# Recognizing HybG with a helical minibinder

The only phenylalanine in the hydrogenase-2 operon protein HybG of *Fodinibacter luteus* sits on a strand, beside a short loop and within reach of a histidine and a leucine. This patch, together with neighboring loops and an acidic helix, forms the site addressed by an 83-residue minibinder. All structures and outcomes here come from computer prediction rather than measurement, and real binding may differ.

Target sequence: MCLGEIAQIVTVGPGREAVARGTSRVLELSLITLDEPVRPGDWVVVHSGFALSRLEPDEAREALALREAAPGPTPDPPMKGSA

Starting binder sequence: SFERYLRIIERIFNNLKRAFERLRERHGGASDEMYREMEDMLDTLRPLIERLKESGDEDVLEAILKPIAAILSDFRNFMDLLN

The binder's first helix runs from the target's acidic D58, E59 and E62, along the strand bearing L52, to the loop ending at D35. Its third helix faces the target's L3, H47 and F50. Every substitution is in the binder, and each mutant is compared with the parent sequence, meaning the best design up to that point.

## 1. S1R + Y5E + R22S

This mutant is predicted to impair binding severely. At the binder's N-terminus, residue 1 loses its backbone hydrogen bond to target E62. In the first helix, E5 only grazes target L3, against which the tyrosine packed. Serine 22 replaces neither the arginine's salt bridge to target D35 nor its hydrogen bonds to the backbone of I32 and L34. Both ends of the helix lose their hold, and either loss could matter.

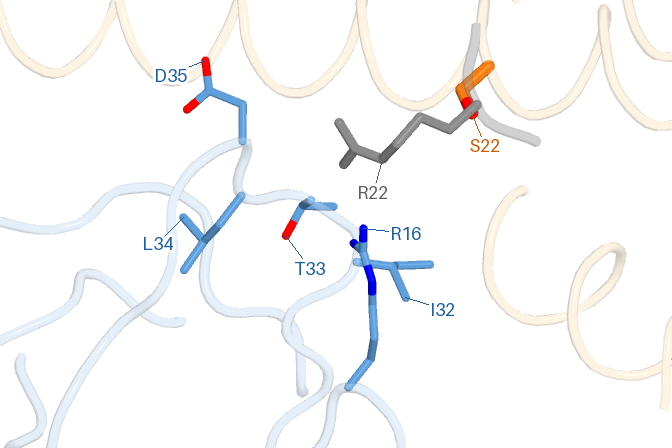
R22S near target R16, I32, T33, L34 and D35, with the old side chain gray, the new one orange and target residues blue. The close-ups each come from a single predicted structure, whose polar contacts are dashed; the text counts only contacts that most of the models share.

## 2. L61P + E62I + F75L

A large loss of binding is predicted for these third-helix substitutions. In the parent sequence, L61 rests on target L3 and F75 on target F50, while the binder's E62 has no lasting partner. The mutant cannot be placed reliably on the target. Proline interrupts helical hydrogen bonding, making it a plausible but unproven cause.

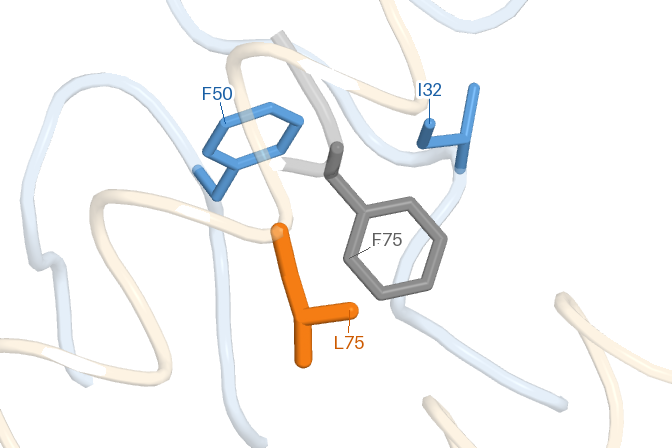
F75L, overlaid on the parent's pose, beside target I32 and F50.

## 3. L72I + F75Q + R76H

Together, these substitutions are predicted to impair binding greatly. Binder L72 nestles among target H47, S48, F50 and L52, whereas isoleucine reaches only F50 and L52. Q75 and H76 both let go of target F50, and the arginine's hydrogen bond to the S48 backbone disappears. Thinner nonpolar cover around the phenylalanine probably contributes.

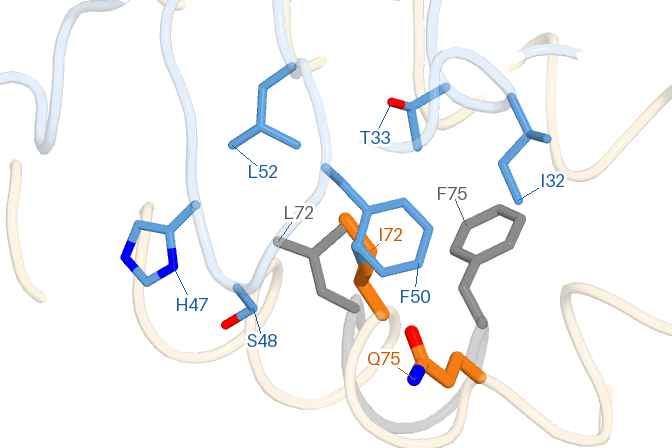
L72I and F75Q with target I32, T33, H47, S48, F50 and L52.

## 4. Y5Q + N15E + R22G

The prediction for this first-helix mutant is sharply impaired binding. It alters the residues that pack on target L3 (Y5), hydrogen-bond to the L52 backbone (N15) and engage the D35 loop (R22). No dependable binding arrangement emerges. Glutamate cannot donate a hydrogen bond as asparagine does, and glycine has no side chain to reach the loop, but their effects cannot be separated.

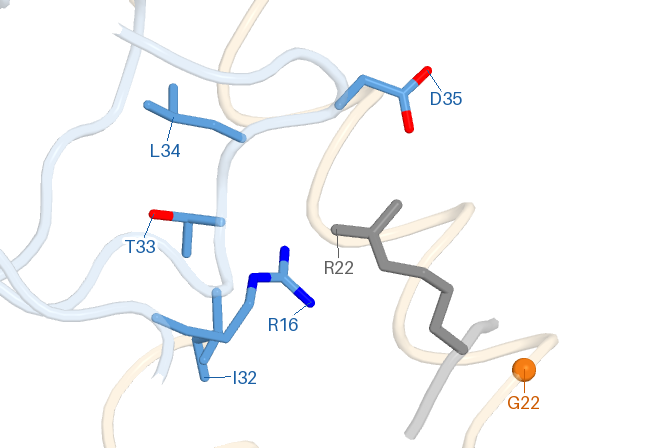
R22G, superimposed on the parent's pose, near target R16, I32, T33, L34 and D35.

## 5. E58Y + L65E

This pair is predicted to improve binding. In the third helix, L65 packs against target L3; glutamate keeps that contact, also packs against H47 and forms a hydrogen bond with it. Its methylene groups can lie against a leucine while its carboxylate meets a histidine, which may explain the gain. Binder position 58 goes from brushing target M1 to no stable contact, though an indirect contribution remains possible. Both substitutions enter the parent sequence.

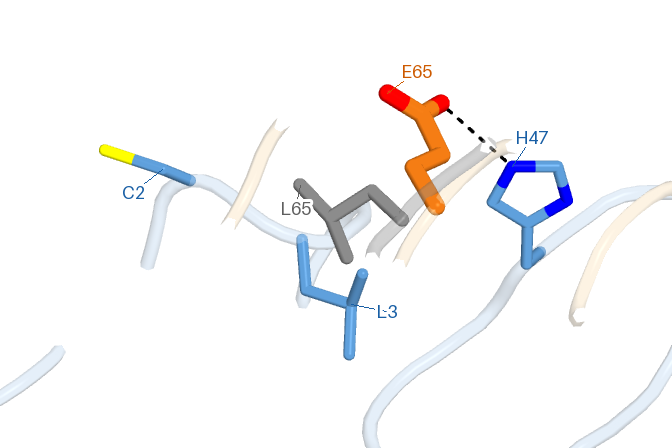
L65E beside target C2, L3 and H47.

## 6. S1A + L16F + R76Y

Here the substitutions are predicted to impair binding markedly. A1 loses the terminal hydrogen bond to target E62. F16, in the first helix, presses on target T33 and L52, which the leucine now only skims. Y76 packs on target S48 and F50 without the arginine's hydrogen bond. Meanwhile, binder E65 loses its bond to target H47, and L72 withdraws from S48 and F50. The added aromatic bulk may disturb the existing fit.

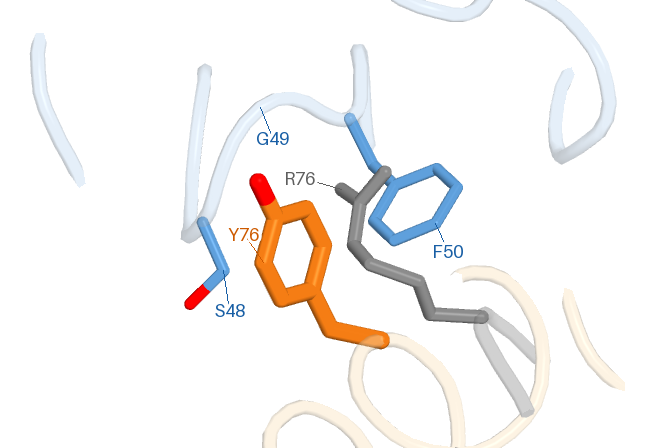
R76Y next to target S48, G49 and F50.

## 7. R4H + L16I

The two first-helix changes are predicted to impair binding. H4 packs against the target's acidic helix and hydrogen-bonds to E62, but lacks the arginine's salt bridges to D58 and E62. I16 gives up the leucine's faint contact with target T33 and L52. The lost charge is the more visible change, yet isoleucine, branched close to the backbone, could also unsettle the helix.

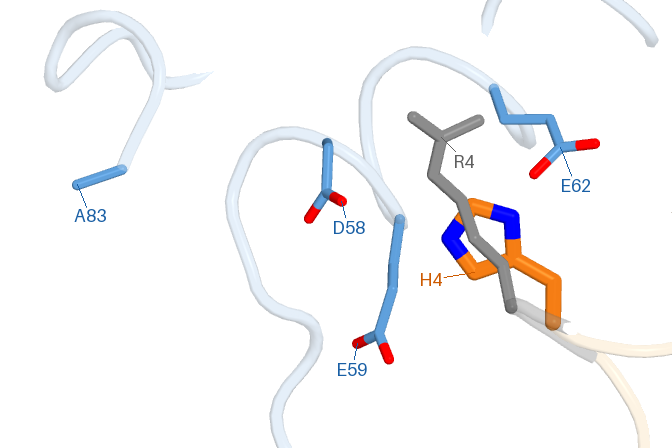
R4H with target D58, E59, E62 and A83.

## 8. Y5F + R76M

Predicted binding is essentially unchanged, and the parent sequence stays. Binder Y5 now packs on target M1 and hydrogen-bonds to the C2 backbone; phenylalanine drops that bond and packs on target M1 and M79. M76 exchanges the hydrogen bond to target S48 for packing against H47, F50 and L52. Neither bond appears indispensable, perhaps because new nonpolar contact compensates.

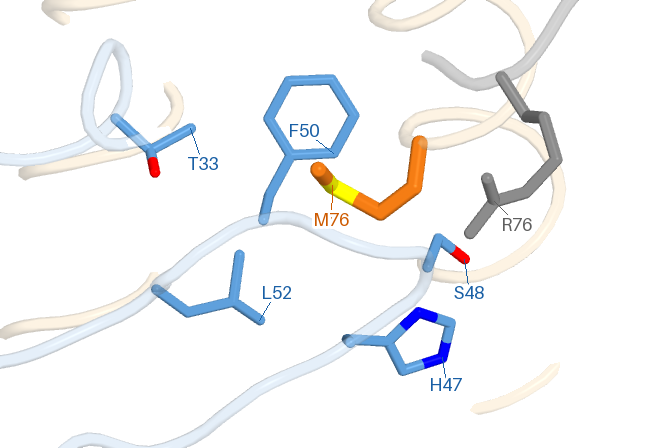
R76M with target T33, H47, S48, F50 and L52, the parent overlaid on the mutant's pose.

## 9. I8L + L16A

These substitutions are predicted to impair binding heavily, leaving the complex without a trustworthy arrangement. In the parent's first helix, I8 lies against target L55 and E59, while L16 is at the margin of T33 and L52. One change reshapes a side chain at the interface; the other removes bulk that may support the binder's own fold.

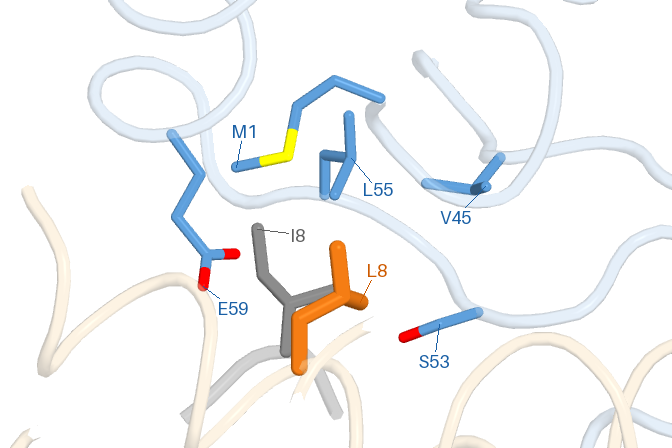
I8L among target M1, V45, S53, L55 and E59.

## 10. I12M + N15L

A steep fall in binding is predicted for this pair. Binder I12 and N15, a helical turn apart, recognize target L52 in complementary ways, the first by packing and the second by a hydrogen bond to its backbone. Methionine is more flexible than isoleucine, and a leucine side chain cannot make that bond. The mutant's position on the target is uncertain, so these explanations are tentative.

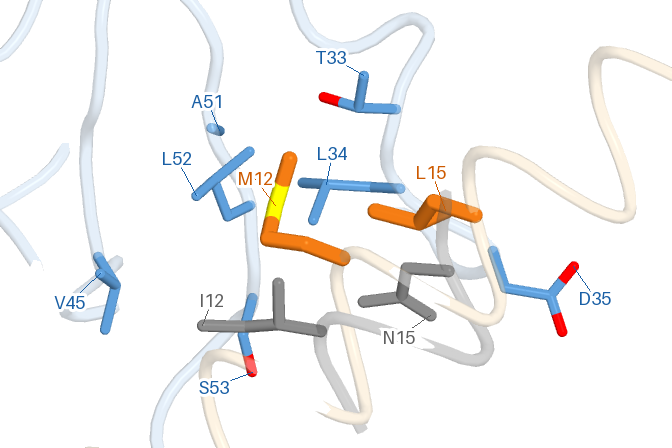
N15L and I12M, overlaid on the parent's pose, near target T33, L34, D35, V45, A51, L52 and S53.

## 11. S1F + A19S

This mutant is predicted to impair binding substantially. F1 merely grazes target E62, losing the terminal hydrogen bond. In the first helix, A19 packs on target T33, whereas serine hydrogen-bonds to the backbone of I32 and T33. New hydrogen bonds need not be a gain, since a buried hydroxyl must first shed its water. The change at the terminus could equally be responsible.

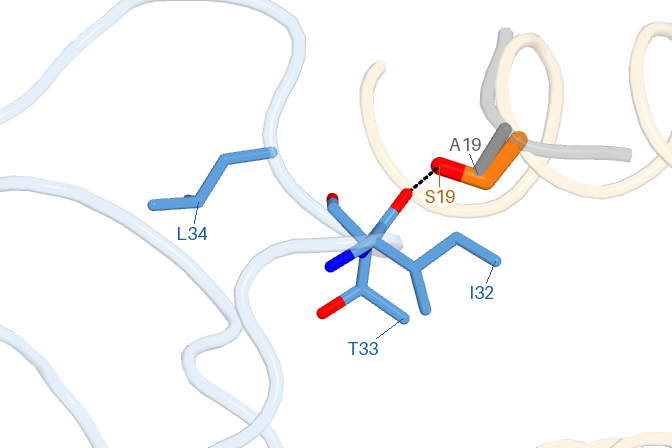
A19S beside target I32, T33 and L34.

## 12. R11M + I68H + F75E

Binding is predicted to suffer severely, and no convincing complex forms. In the parent, first-helix R11 hydrogen-bonds to target S53 and the R54 backbone and makes a salt bridge with E59, a role methionine cannot fill. In the third helix, I68 and F75 cover target L3 and F50. Histidine and glutamate probably suit those nonpolar partners poorly.

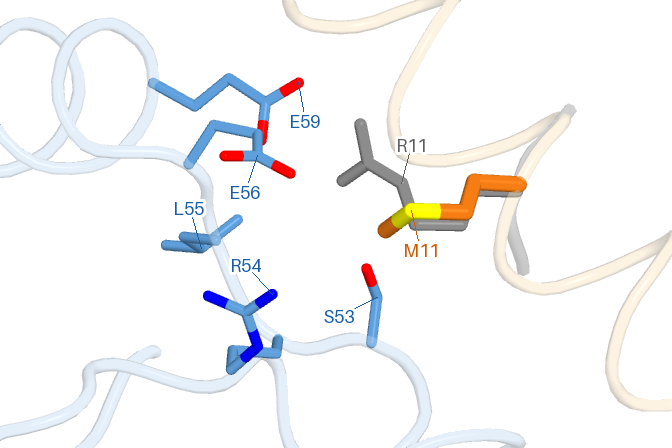
R11M, superimposed on the parent's pose, with target S53, R54, L55, E56 and E59.

## 13. R7M + I8H + N15H

These first-helix substitutions are predicted to impair binding drastically. They remove the charge with which R7 pairs with target D58 and E59, put a polar ring where I8 meets target L55, and replace the amide of N15 that bonds to the target's L52 backbone. With no reliable placement for the mutant, the cost of each is unknown.

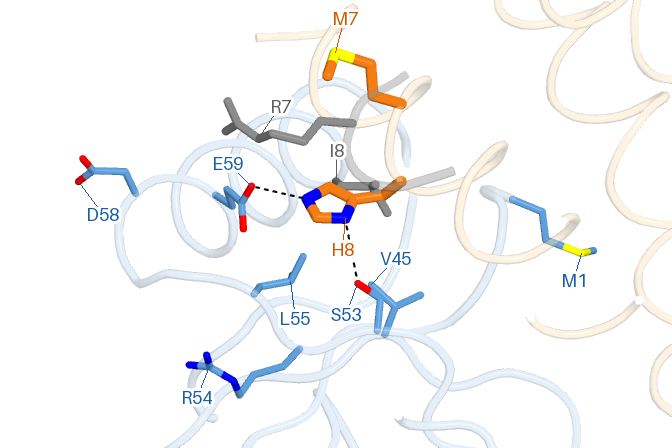
I8H and R7M near target M1, V45, S53, R54, L55, D58 and E59.

## 14. L16F + L72F

Exchanging both leucines for phenylalanine is predicted to impair binding greatly. F16 makes no persistent target contact. F72 keeps target H47 and L52 but loses S48 and F50. Elsewhere, binder E65 and R22 lose their hydrogen bonds to target H47 and the L34 backbone, respectively. The larger rings may shift both helices, suggesting that shape matters as well as hydrophobicity.

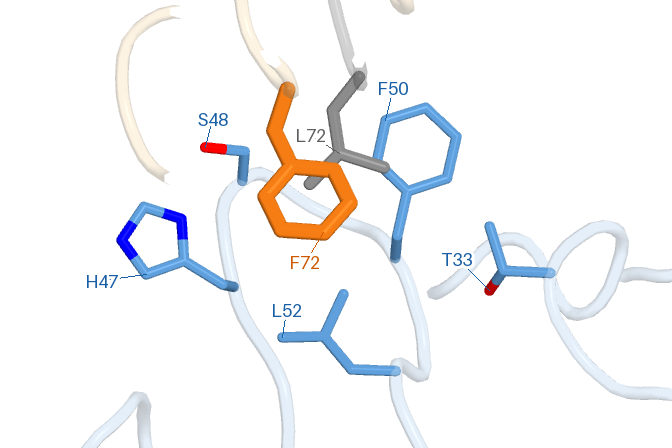
L72F among target T33, H47, S48, F50 and L52.

## 15. R4A + K53A

No appreciable change in binding is predicted, and the parent sequence is retained. A4 abandons the salt bridges to target D58 and E62 and only brushes E62. Binder position 53, in the second helix, has no steady target partner either way. The R4 salt bridges thus appear dispensable, possibly because water competes for them. This points toward L16I in mutant 7, although histidine may carry a cost of its own.

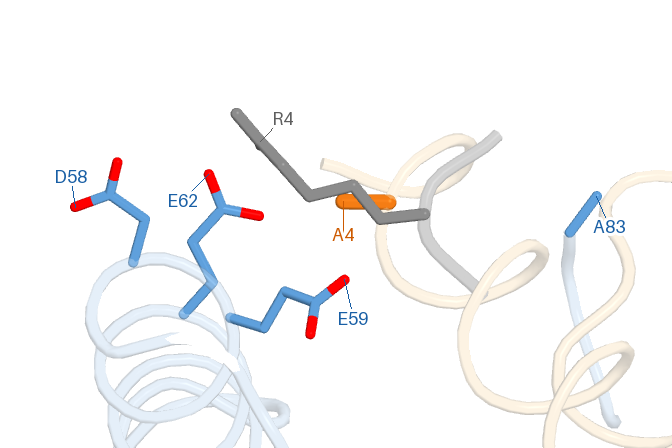
R4A facing target D58, E59, E62 and A83.

## 16. R7N + R22V + I68A

The combination is predicted to impair binding strongly. N7 loses the salt bridges to target D58 and E59, and V22 loses all hold on the D35 loop. A68 still packs on target L3, but nearby binder E65 no longer bonds to H47. Unlike R4, at least one of these arginines may be important, though the smaller residue at 68 could share the blame.

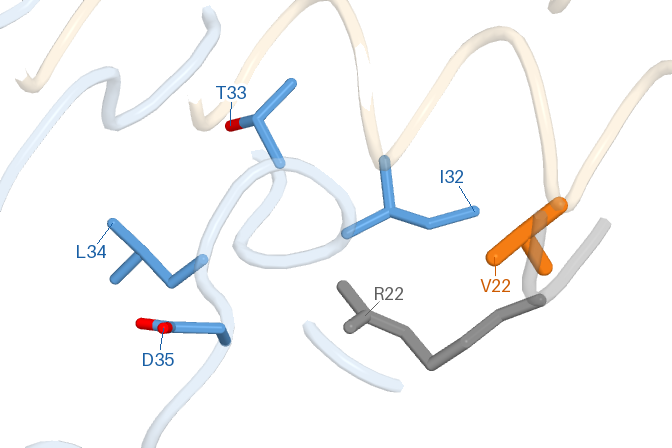
R22V beside target I32, T33, L34 and D35.

## 17. Y5M + A30E + F75V

This trio is predicted to improve binding. M5 relinquishes the tyrosine's contacts with target M1 and C2. Binder position 30, in a loop, has no lasting target contact before or after. V75 packs on target F50 as the phenylalanine did, so an aromatic ring is evidently unnecessary there. These contacts do not explain the gain, and no single substitution can be credited. All three pass into the parent sequence.

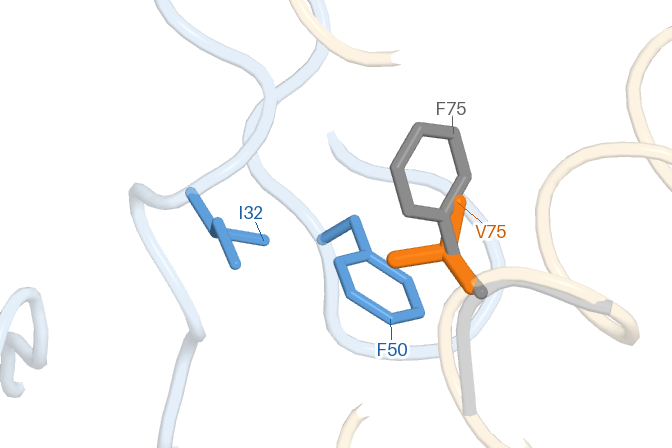
F75V next to target I32 and F50.

## 18. I8L + P67I

Binding is predicted to stay about level, so neither substitution is kept. L8 packs on target V45 in place of L55 and E59, while third-helix position 67 remains without a stable partner. Binder R7 loses its salt bridge to target E59, and I9 and I68 leave target L3. Tolerance of leucine here implicates L16A in mutant 9, although the surrounding sequence differs.

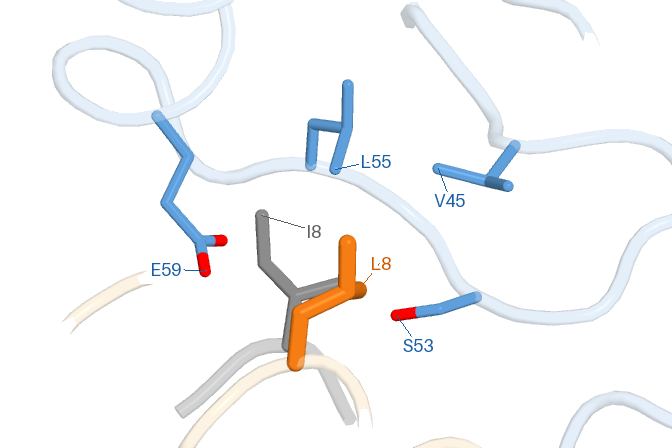
I8L with target V45, S53, L55 and E59.

## 19. N15L + S55E + L61I

These substitutions are predicted to impair binding severely, and the mutant has no well-defined placement. In the parent, second-helix S55 makes no steady target contact and third-helix L61 only skims target L3. N15 supplies the hydrogen bond to the target's L52 backbone. Its loss is the likeliest cause, since every mutant replacing N15 fares similarly, though none changes it alone.

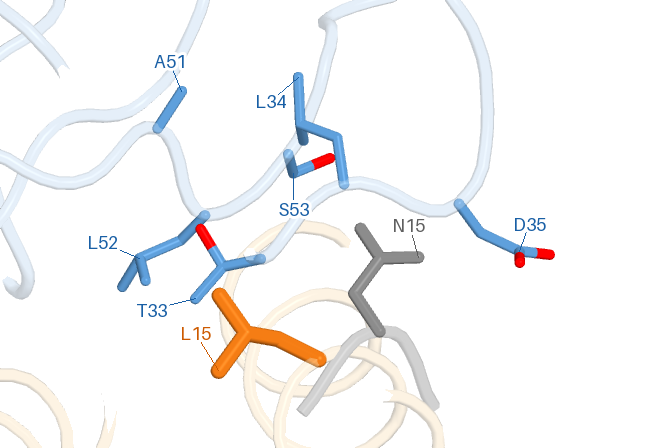
N15L, overlaid on the parent's pose, near target T33, L34, D35, A51, L52 and S53.

## What HybG asks of a binder

The best design is mutant 17, which carries Y5M + A30E + E58Y + L65E + F75V. It is predicted to bind better than the starting design, with a confidently modelled interface.

Final binder sequence: SFERMLRIIERIFNNLKRAFERLRERHGGESDEMYREMEDMLDTLRPLIERLKESGDYDVLEAIEKPIAAILSDVRNFMDLLN

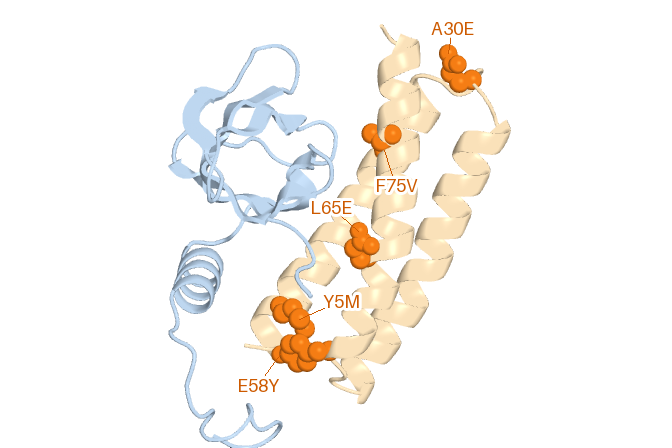
The final complex, with the target pale blue, the binder pale orange and side chains that differ from the start as orange spheres.

The predictions favor a first helix that combines polar anchors with aliphatic packing. Binder R7 and R11 meet the target's acidic helix, R18 and R22 meet D35, and R11, N15 and R22 hydrogen-bond to the target's backbone. Between them, isoleucine or leucine at 8 and isoleucine at 12 cover nonpolar surface. Binder S1 and L16 are best kept too, since every mutant altering either has weaker predicted binding. The charge at position 4 appears optional, and position 5 accepts phenylalanine or methionine.

On the third helix, the predictions favor glutamate at 65 for target H47, isoleucine at 68 for L3 and leucine at 72 for the patch around F50. Valine or phenylalanine at 75 and arginine or methionine at 76 complete that cover.

Because substitutions always come in groups, these preferences are inferences. The predictions argue against replacing binder R7, R11, N15 or R22, against aromatic bulk at 16 or 72, and against polar side chains at 8, 68 or 75, where the target offers nonpolar partners.